# Tuning a minibinder against CheA, mutant by mutant

The target was a Rhodobacterales sequence from the chemotaxis histidine kinase CheA, possibly a single domain of it: MIEHQKDLSYDDRIAQVRKRFIHTLKDRLDDVLNVVQGEPESSGGETHVRKVHRLLHDMSGNAAMLELDTIEQIVRKGVDIAEHVDTTGADLTQTQITALEAIIQDAHAAAAQLREHYSTL

The starting design was an 80-residue minibinder: SDEADEDEIEAILESLSPEEREEFEKVLSRFFRRRRRSRREGKPYTREEWRKDMRELLPLALKFFDNGDFWVFLDLMPRL

A model of the two together, with the target as the first chain:
């Protein structure tokens, strides 16, 4: 029997959405790290830095909507770096790349803790 | 693009009953009006204001959209 998702309570639906989002985080973070480290597939017309900004901004926004504050706050640090660089029209410096790598690793650690927490539900 | 994002919003709204759509659009229109006012007046639309607007929209989206349309909504709102 297929149960329609609209029959779940609000609390159950938000929990399912959070769980699904949390399980996407590893792949999302791996994707943005690949872009930061200069493995671009040039398509779509985006600059390198614009793509980094977009990936982090989307992740941060989703986390904020789902009230996953730790993820949102960590990823926001990367959004701010990428937005600043994009506004200036420059490329990421090695210092900025290193900072982004550290931010992404912090986000990975936070995501792993959330996956562990949600595995007991 | 902004036009493609607005088309996507329109598409998920088409799945709603007229009554659901009216209720959702009332809140969604307020969000868009606030953004237009912010741009017109040159004042930044802050993250805290965005979170406040999403707090009003999220319960309605969870109530009215199936999971597929809800993911479309979730993905779109940070981009708008």

The site was mostly helical. Target residues Tyr10, Ile14, Val17, Phe21, Met65 and Leu66 offered hydrophobic surface, bordered by charged residues such as Arg13, Asp58, Glu72 and Arg76. The binder faced them with its third and fourth helices.

All structures and binding outcomes here were computed, and none came from an assay. Each mutant was built on the best design so far, called the reference, and compared with it.

## 1. p.Arg51Pro+p.Lys63Leu

On the binder's third helix, Arg51 formed a salt bridge with target Glu72, and Lys63 grazed target Arg13. This mutant's predicted binding was far weaker than the starting design's, and no reliable pose emerged. Proline may have disrupted the helix, though the two mutations were not separated.

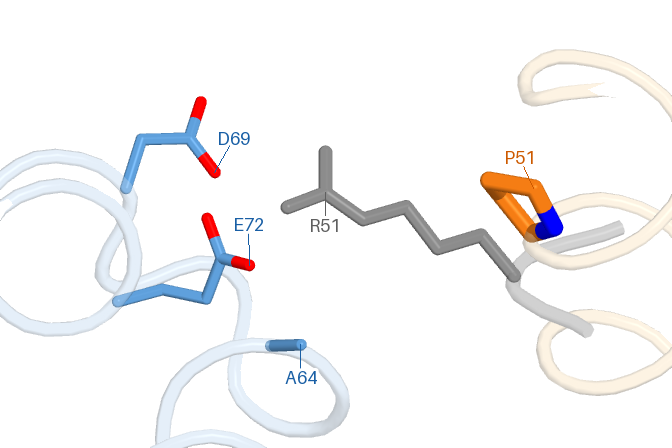
Close-up of p.Arg51Pro, with the old side chain in gray, the new one in orange, and target Ala64, Asp69 and Glu72 in blue. Throughout, dashed lines are the polar contacts of just the one model drawn; the description keeps to bonds found in a majority of the models.

## 2. p.Arg51Asn

Binder Arg51, the partner of target Glu72, now changed alone. Judged against the reference, the mutant's modelled hold was firmer, and it became the new reference.

Asn51 gave up the salt bridge and only brushed target Ala64. The contacts did not explain the gain, but the bridge was evidently dispensable.

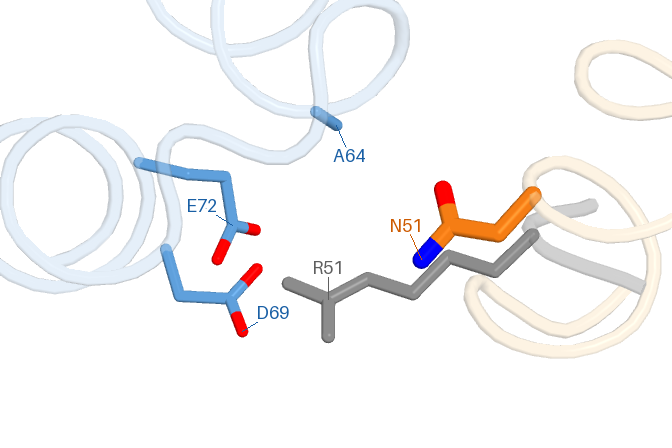
The p.Arg51Asn mutation beside target Ala64, Asp69 and Glu72.

## 3. p.Arg47Phe+p.Trp71Leu

Binder Arg47 sat near another positive charge, target Arg76, while Trp71, on the fourth helix, lay against target Val17, Arg20 and Phe21. If tested, this mutant would be expected to finish far behind the reference.

It could not be placed with confidence. Leucine may have covered too little of the surface under tryptophan's broad ring, but Phe47 could also have contributed.

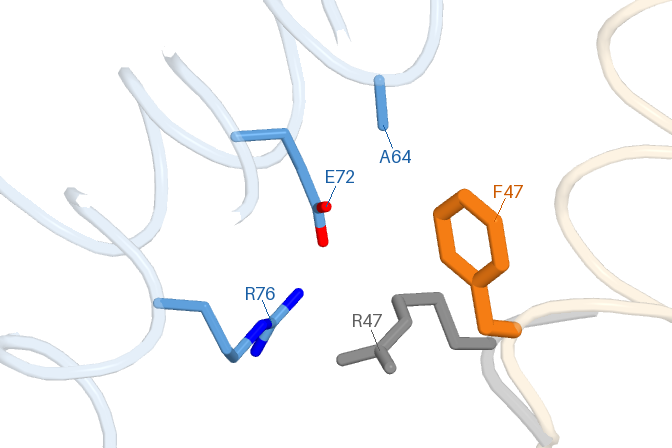
Close-up of p.Arg47Phe with target Ala64, Glu72 and Arg76.

## 4. p.Asp75Thr+p.Pro78Gln

On the binder's fourth helix, Asp75 skimmed target Asn62. Pro78 nestled against target Asp58, Gly61 and Met65, with a backbone hydrogen bond to His57. This binder was predicted to bind far more weakly than the reference and had no dependable pose.

Glycine lets a partner approach closely, so a long, polar glutamine may have fitted poorly there. Thr75's share was unknown.

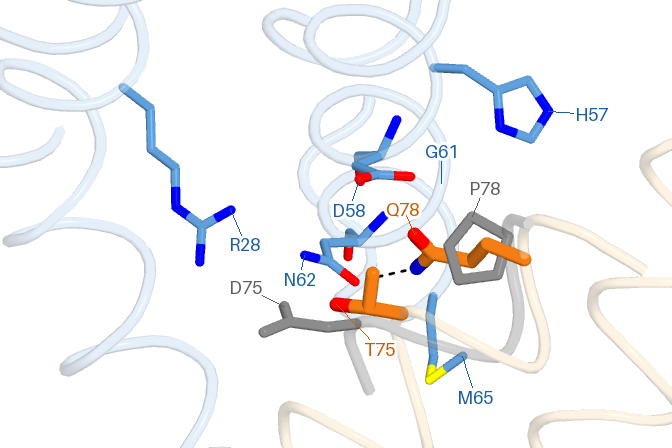
The p.Asp75Thr+p.Pro78Gln pair near target His57, Asp58, Gly61, Asn62 and Met65.

## 5. p.Arg47Tyr

This mutation removed the binder charge beside target Arg76. Computed affinity decreased relative to the reference.

Tyr47 lay against target His57, Ser60, Gly61, Arg76 and Val79, with a hydrogen bond to Ser60 and a backbone one to Glu83. However, the pose shifted. Despite further gains elsewhere, binder Phe73 and Met77 left target Met65, and binder Leu74 lost its backbone hydrogen bond to target Asn62. Those central contacts were probably worth more than the new ones.

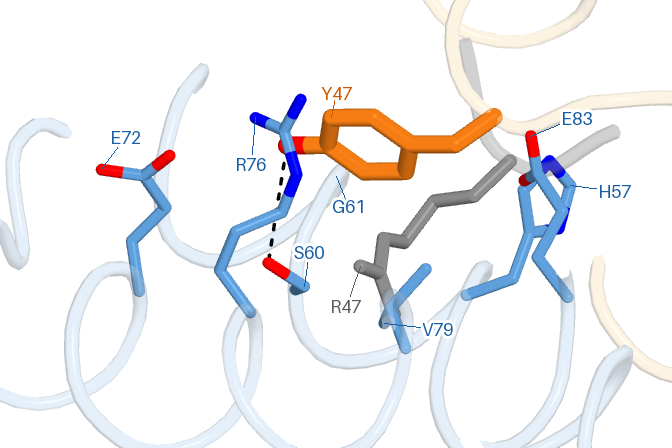
Close-up of p.Arg47Tyr among target His57, Ser60, Gly61, Arg76, Val79 and Glu83.

## 6. p.Lys63Arg

Binder Lys63 had only glancing contact with target Asp7 and Arg13. The mutant's predicted binding was on par with that of the reference, which stayed in place.

Arg63 made no lasting contact with the target. Exchanging positive side chains at the rim apparently changed little.

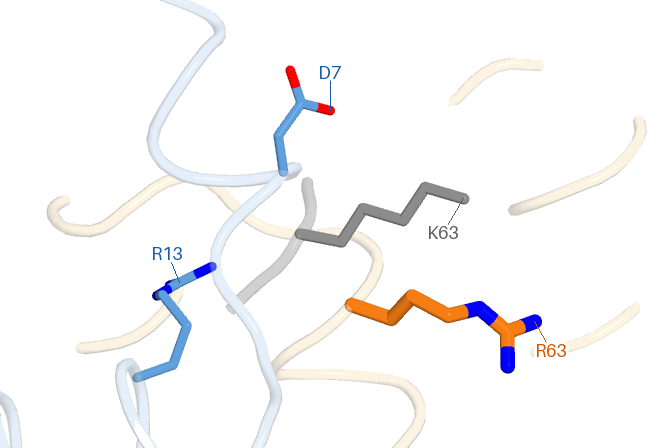
The p.Lys63Arg mutation beside target Asp7 and Arg13.

## 7. p.Trp50Ser+p.Trp71Glu

Binder Trp50 covered target Gly61 and Met65, and Trp71 covered target Val17, Arg20 and Phe21. The mutant's modelled grip was far looser than the reference's, with no trustworthy pose.

Replacing large aromatic rings with smaller polar groups probably stripped hydrophobic cover from both patches, although either loss might have sufficed.

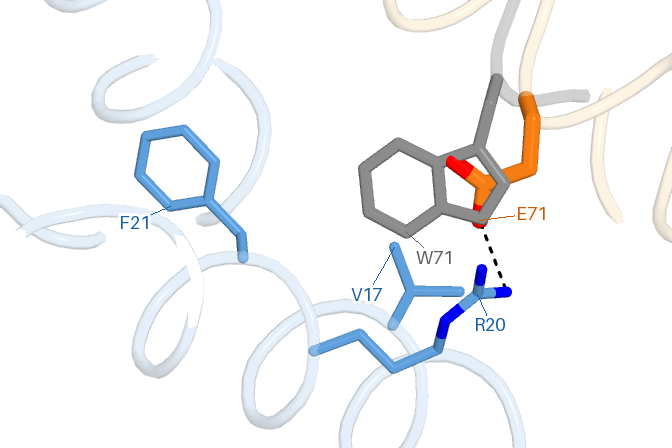
Close-up of p.Trp71Glu with target Val17, Arg20 and Phe21.

## 8. p.Leu74Met+p.Pro78Asp

Binder Leu74 fitted against target Asn62, Met65 and Leu66, with a backbone hydrogen bond to Asn62. One turn along, Pro78 met target His57, Asp58, Gly61 and Met65. In a test, this mutant would be expected to trail the reference by a wide margin.

Its placement was uncertain. Asp78 would have brought a negative charge near target Asp58, a plausible penalty, though the more flexible Met74 might also have cost something.

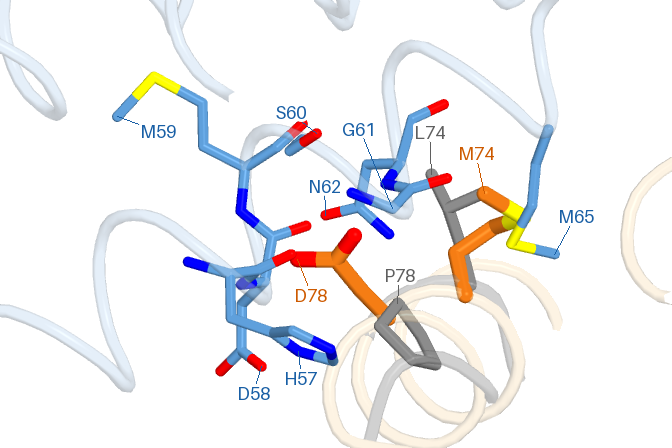
The p.Leu74Met+p.Pro78Asp pair near target His57, Asp58, Gly61, Asn62 and Met65.

## 9. p.Leu74Ile

Binder Leu74, seated against target Asn62, Met65 and Leu66, was exchanged for its isomer. This binder was computed to bind more weakly than the reference.

Ile74 kept Met65 and Leu66 but lost both the packing and the backbone hydrogen bond with Asn62. Isoleucine branches closer to the backbone, so shape seemed to matter here as well as hydrophobicity.

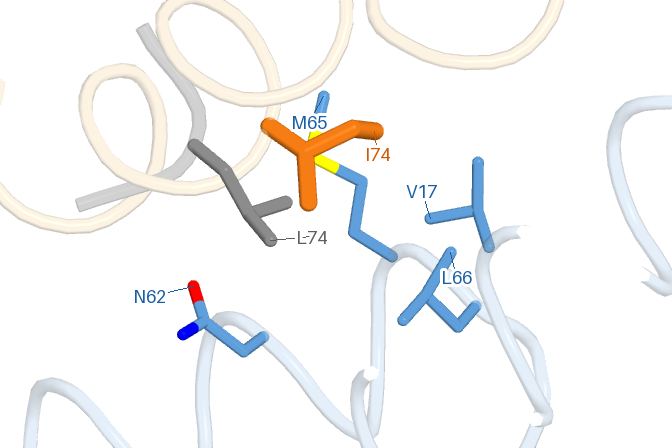
Close-up of p.Leu74Ile with target Val17, Asn62, Met65 and Leu66.

## 10. p.Leu62Phe+p.Trp71Met

Leu62, late in the binder's third helix, rested on target Tyr10 and Arg13, with a backbone hydrogen bond to the latter. Binder Trp71 lay over target Val17, Arg20 and Phe21. Predicted affinity fell far below the reference's, and no convincing pose was found.

Phe62 may have been too bulky, or Met71 too slender to replace a ring. Every mutant that altered Trp71 fared badly, but each carried another mutation.

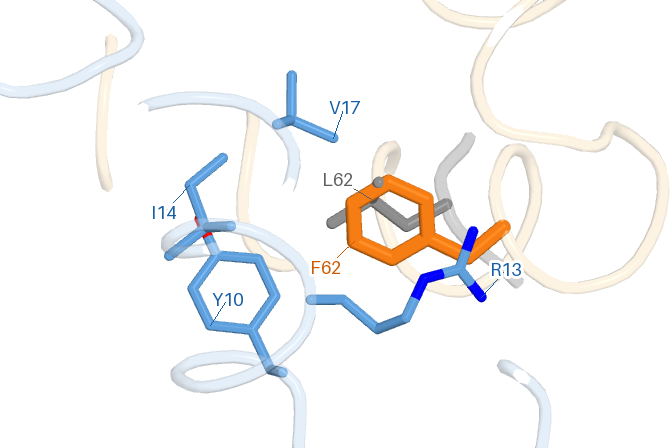
The p.Leu62Phe mutation beside target Tyr10, Arg13, Ile14 and Val17.

## 11. p.Asn51His+p.Leu62Ile

Binder Asn51 just reached target Ala64, while Leu62 leaned on target Tyr10 and Arg13. This mutant's computed binding was much weaker than the reference's.

Without a reliable pose, the cause stayed unclear. The larger histidine, the differently branched isoleucine or their combination could have been responsible.

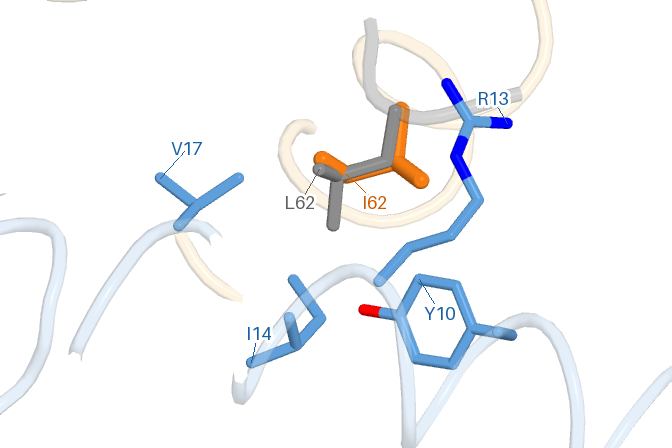
Close-up of p.Leu62Ile with target Tyr10, Arg13, Ile14 and Val17.

## 12. p.Arg47Gln+p.Leu62Ile

Binder Arg47 neighboured target Arg76, and Leu62 contacted target Tyr10 and Arg13. Against the reference, the mutant's predicted hold was much looser, and its position on the target was unresolved.

Glutamine should have relieved any repulsion from Arg76, but such relief did not rescue this pair. Neither mutation could be blamed individually.

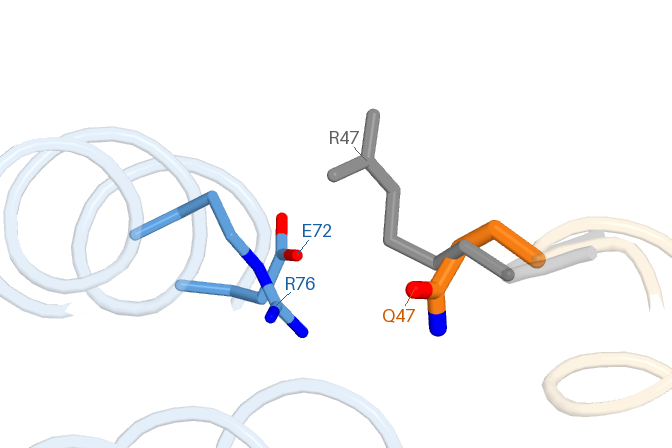
The p.Arg47Gln mutation beside target Glu72 and Arg76.

## 13. p.Leu74Ala

This mutation cut back to a methyl group the binder side chain that met target Asn62, Met65 and Leu66. If tested, the mutant would be expected to land far behind the reference.

It had no credible pose. Alanine suits helices, so lost packing was the likelier cause. Together with p.Leu74Ile, this suggested that both leucine's size and its shape counted.

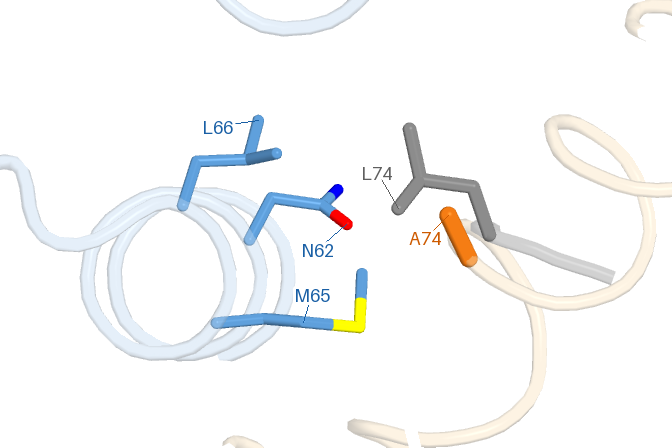
Close-up of p.Leu74Ala with target Asn62, Met65 and Leu66.

## 14. p.Leu62Ile+p.Lys63Arg

Binder Leu62 sat on target Tyr10 and Arg13, and Lys63 grazed target Asp7 and Arg13. This binder was predicted to bind more strongly than the reference and replaced it, carrying both mutations forward.

Ile62 kept leucine's contacts, including the backbone hydrogen bond, and also reached target Ile14. Arg63 found no steady partner, and binder Trp71 lost touch with target Val17. Since p.Lys63Arg alone had been neutral, the added hydrophobic packing was a plausible explanation. Yet Ile62 was never tried alone and had appeared in poor mutants 11 and 12, so its companions seemed to matter.

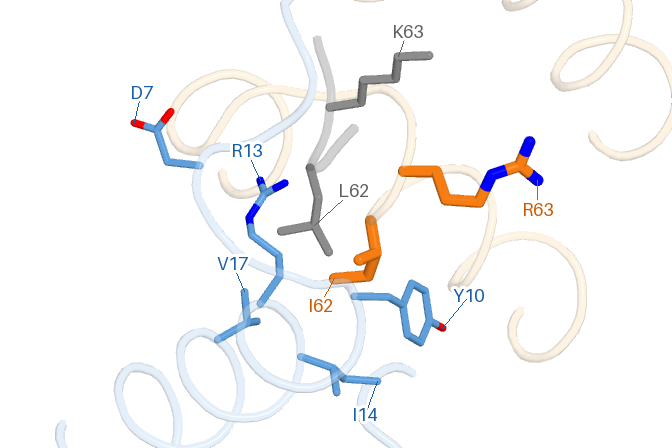
The p.Leu62Ile+p.Lys63Arg pair near target Asp7, Tyr10, Arg13, Ile14 and Val17.

## 15. p.Pro78Ala

Binder Pro78 lay snugly against target Asp58, Gly61 and Met65. Modelled affinity dropped sharply relative to the new reference, leaving no dependable pose.

This mutant isolated the proline. Even a small, nonpolar substitute did not serve, suggesting that the ring's packing or its constraint on the backbone was important. Losing it could also have accounted for mutants 4 and 8.

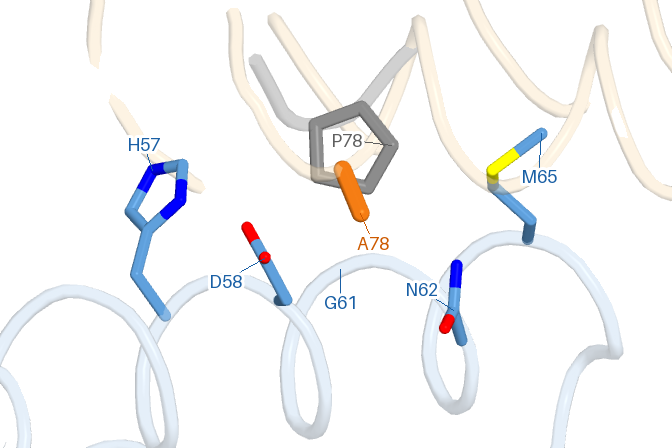
Close-up of p.Pro78Ala with target His57, Asp58, Gly61, Asn62 and Met65.

## 16. p.Arg47Tyr

This mutation returned on the updated reference, where binder Arg47 lay against target Arg76 despite their like charges. Its predicted binding was about equal to that of the reference, which was retained.

Tyr47 also lay against Arg76 and hydrogen-bonded to target Asp80, this time without the pose shift of mutant 5. The mutation's effect apparently depended on the rest of the binder.

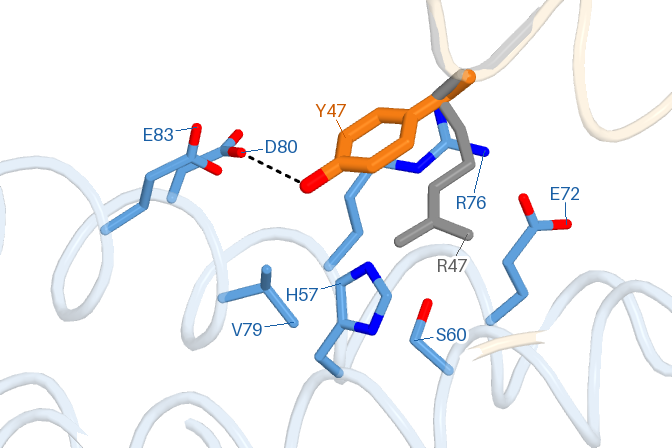
The p.Arg47Tyr mutation among target His57, Ser60, Arg76, Val79 and Asp80.

## 17. p.Leu74Asp+p.Pro78Ala

Binder Leu74 met target Asn62, Met65 and Leu66, while Pro78 met target Asp58, Gly61 and Met65. The mutant's computed hold was far looser than the reference's, and it could not be placed reliably.

Ala78 had already been damaging alone. Burying aspartate's charge against Met65 and Leu66 was probably unfavourable too, but this pair could not show it.

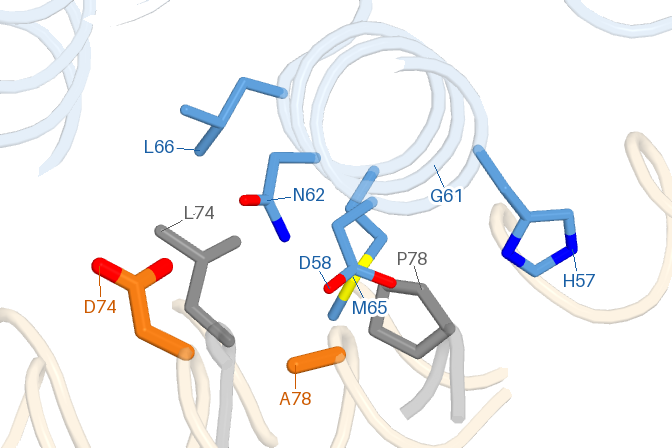
Close-up of p.Leu74Asp+p.Pro78Ala with target Asp58, Gly61, Asn62, Met65 and Leu66.

## 18. p.Glu48Asp+p.Asp75Asn

Binder Glu48, on the third helix, brushed target Arg76, and Asp75, on the fourth, brushed target Asn62. In a test, this mutant would be expected to come out ahead, and it became the reference.

Asp48 made no persistent contact and Asn75 still only skimmed Asn62, but binder Arg55 gained a salt bridge with target Glu67. Neutralizing position 75, which had sat near target Asp58 in the starting design, may also have eased repulsion. Neither mutation was tried alone, so the credit remained unassigned.

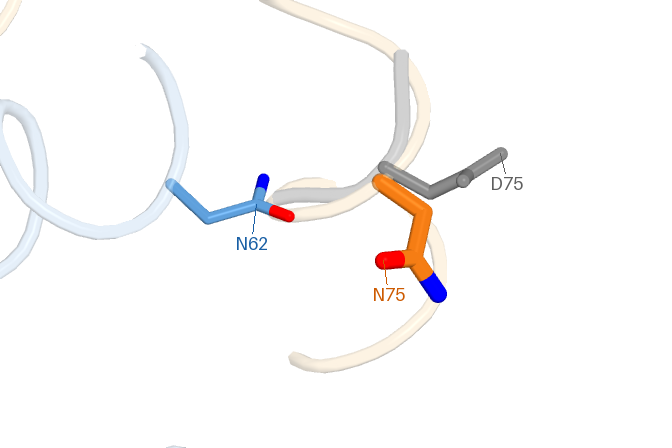
The p.Asp75Asn mutation beside target Asn62.

## The final design

Mutant 18 was the best design overall: SDEADEDEIEAILESLSPEEREEFEKVLSRFFRRRRRSRREGKPYTRDEWNKDMRELLPLAIRFFDNGDFWVFLNLMPRL

It carried p.Glu48Asp+p.Arg51Asn+p.Leu62Ile+p.Lys63Arg+p.Asp75Asn. Its predicted binding was far better than the starting design's, and its interface was modelled with confidence.

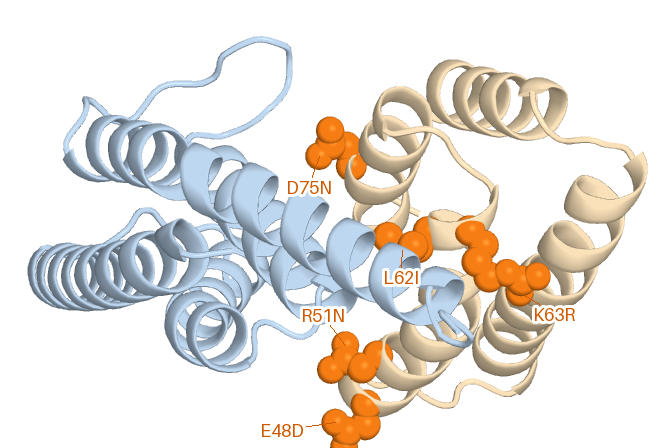
The final complex, with the target in pale blue, the binder in pale orange and the side chains that differ from the start as orange spheres.

## What this target wants from a binder

The predictions favoured a close hydrophobic fit around target Met65, supplied by binder Trp50, Met54, Phe73, Leu74, Met77 and Pro78. The clearest preferences were for leucine at 74, reaching target Asn62 and Leu66, and proline at 78, against target Gly61.

On the neighbouring patch, they favoured a branched aliphatic residue at binder position 62, with isoleucine, alongside Arg63, reaching target Tyr10, Arg13 and Ile14. Binder Leu58, Pro59 and Phe70 added nonpolar cover, and Trp71 lay over target Arg20 and Phe21. Both tryptophans looked worth keeping, although neither was changed alone.

At the rim, the favoured design used polar side chains. Binder Asn51 hydrogen-bonded to target Glu72 and Asn67 to target Arg13, while binder Arg47 and Arg55 formed salt bridges with target Asp80 and Glu67, respectively. Binder position 75 ended as a neutral asparagine.

The predictions argued against shrinking or reshaping Leu74, replacing Pro78, or gaining rim contacts at the expense of those around target Met65. More tentatively, they discouraged charges in the hydrophobic centre and a proline at binder position 51.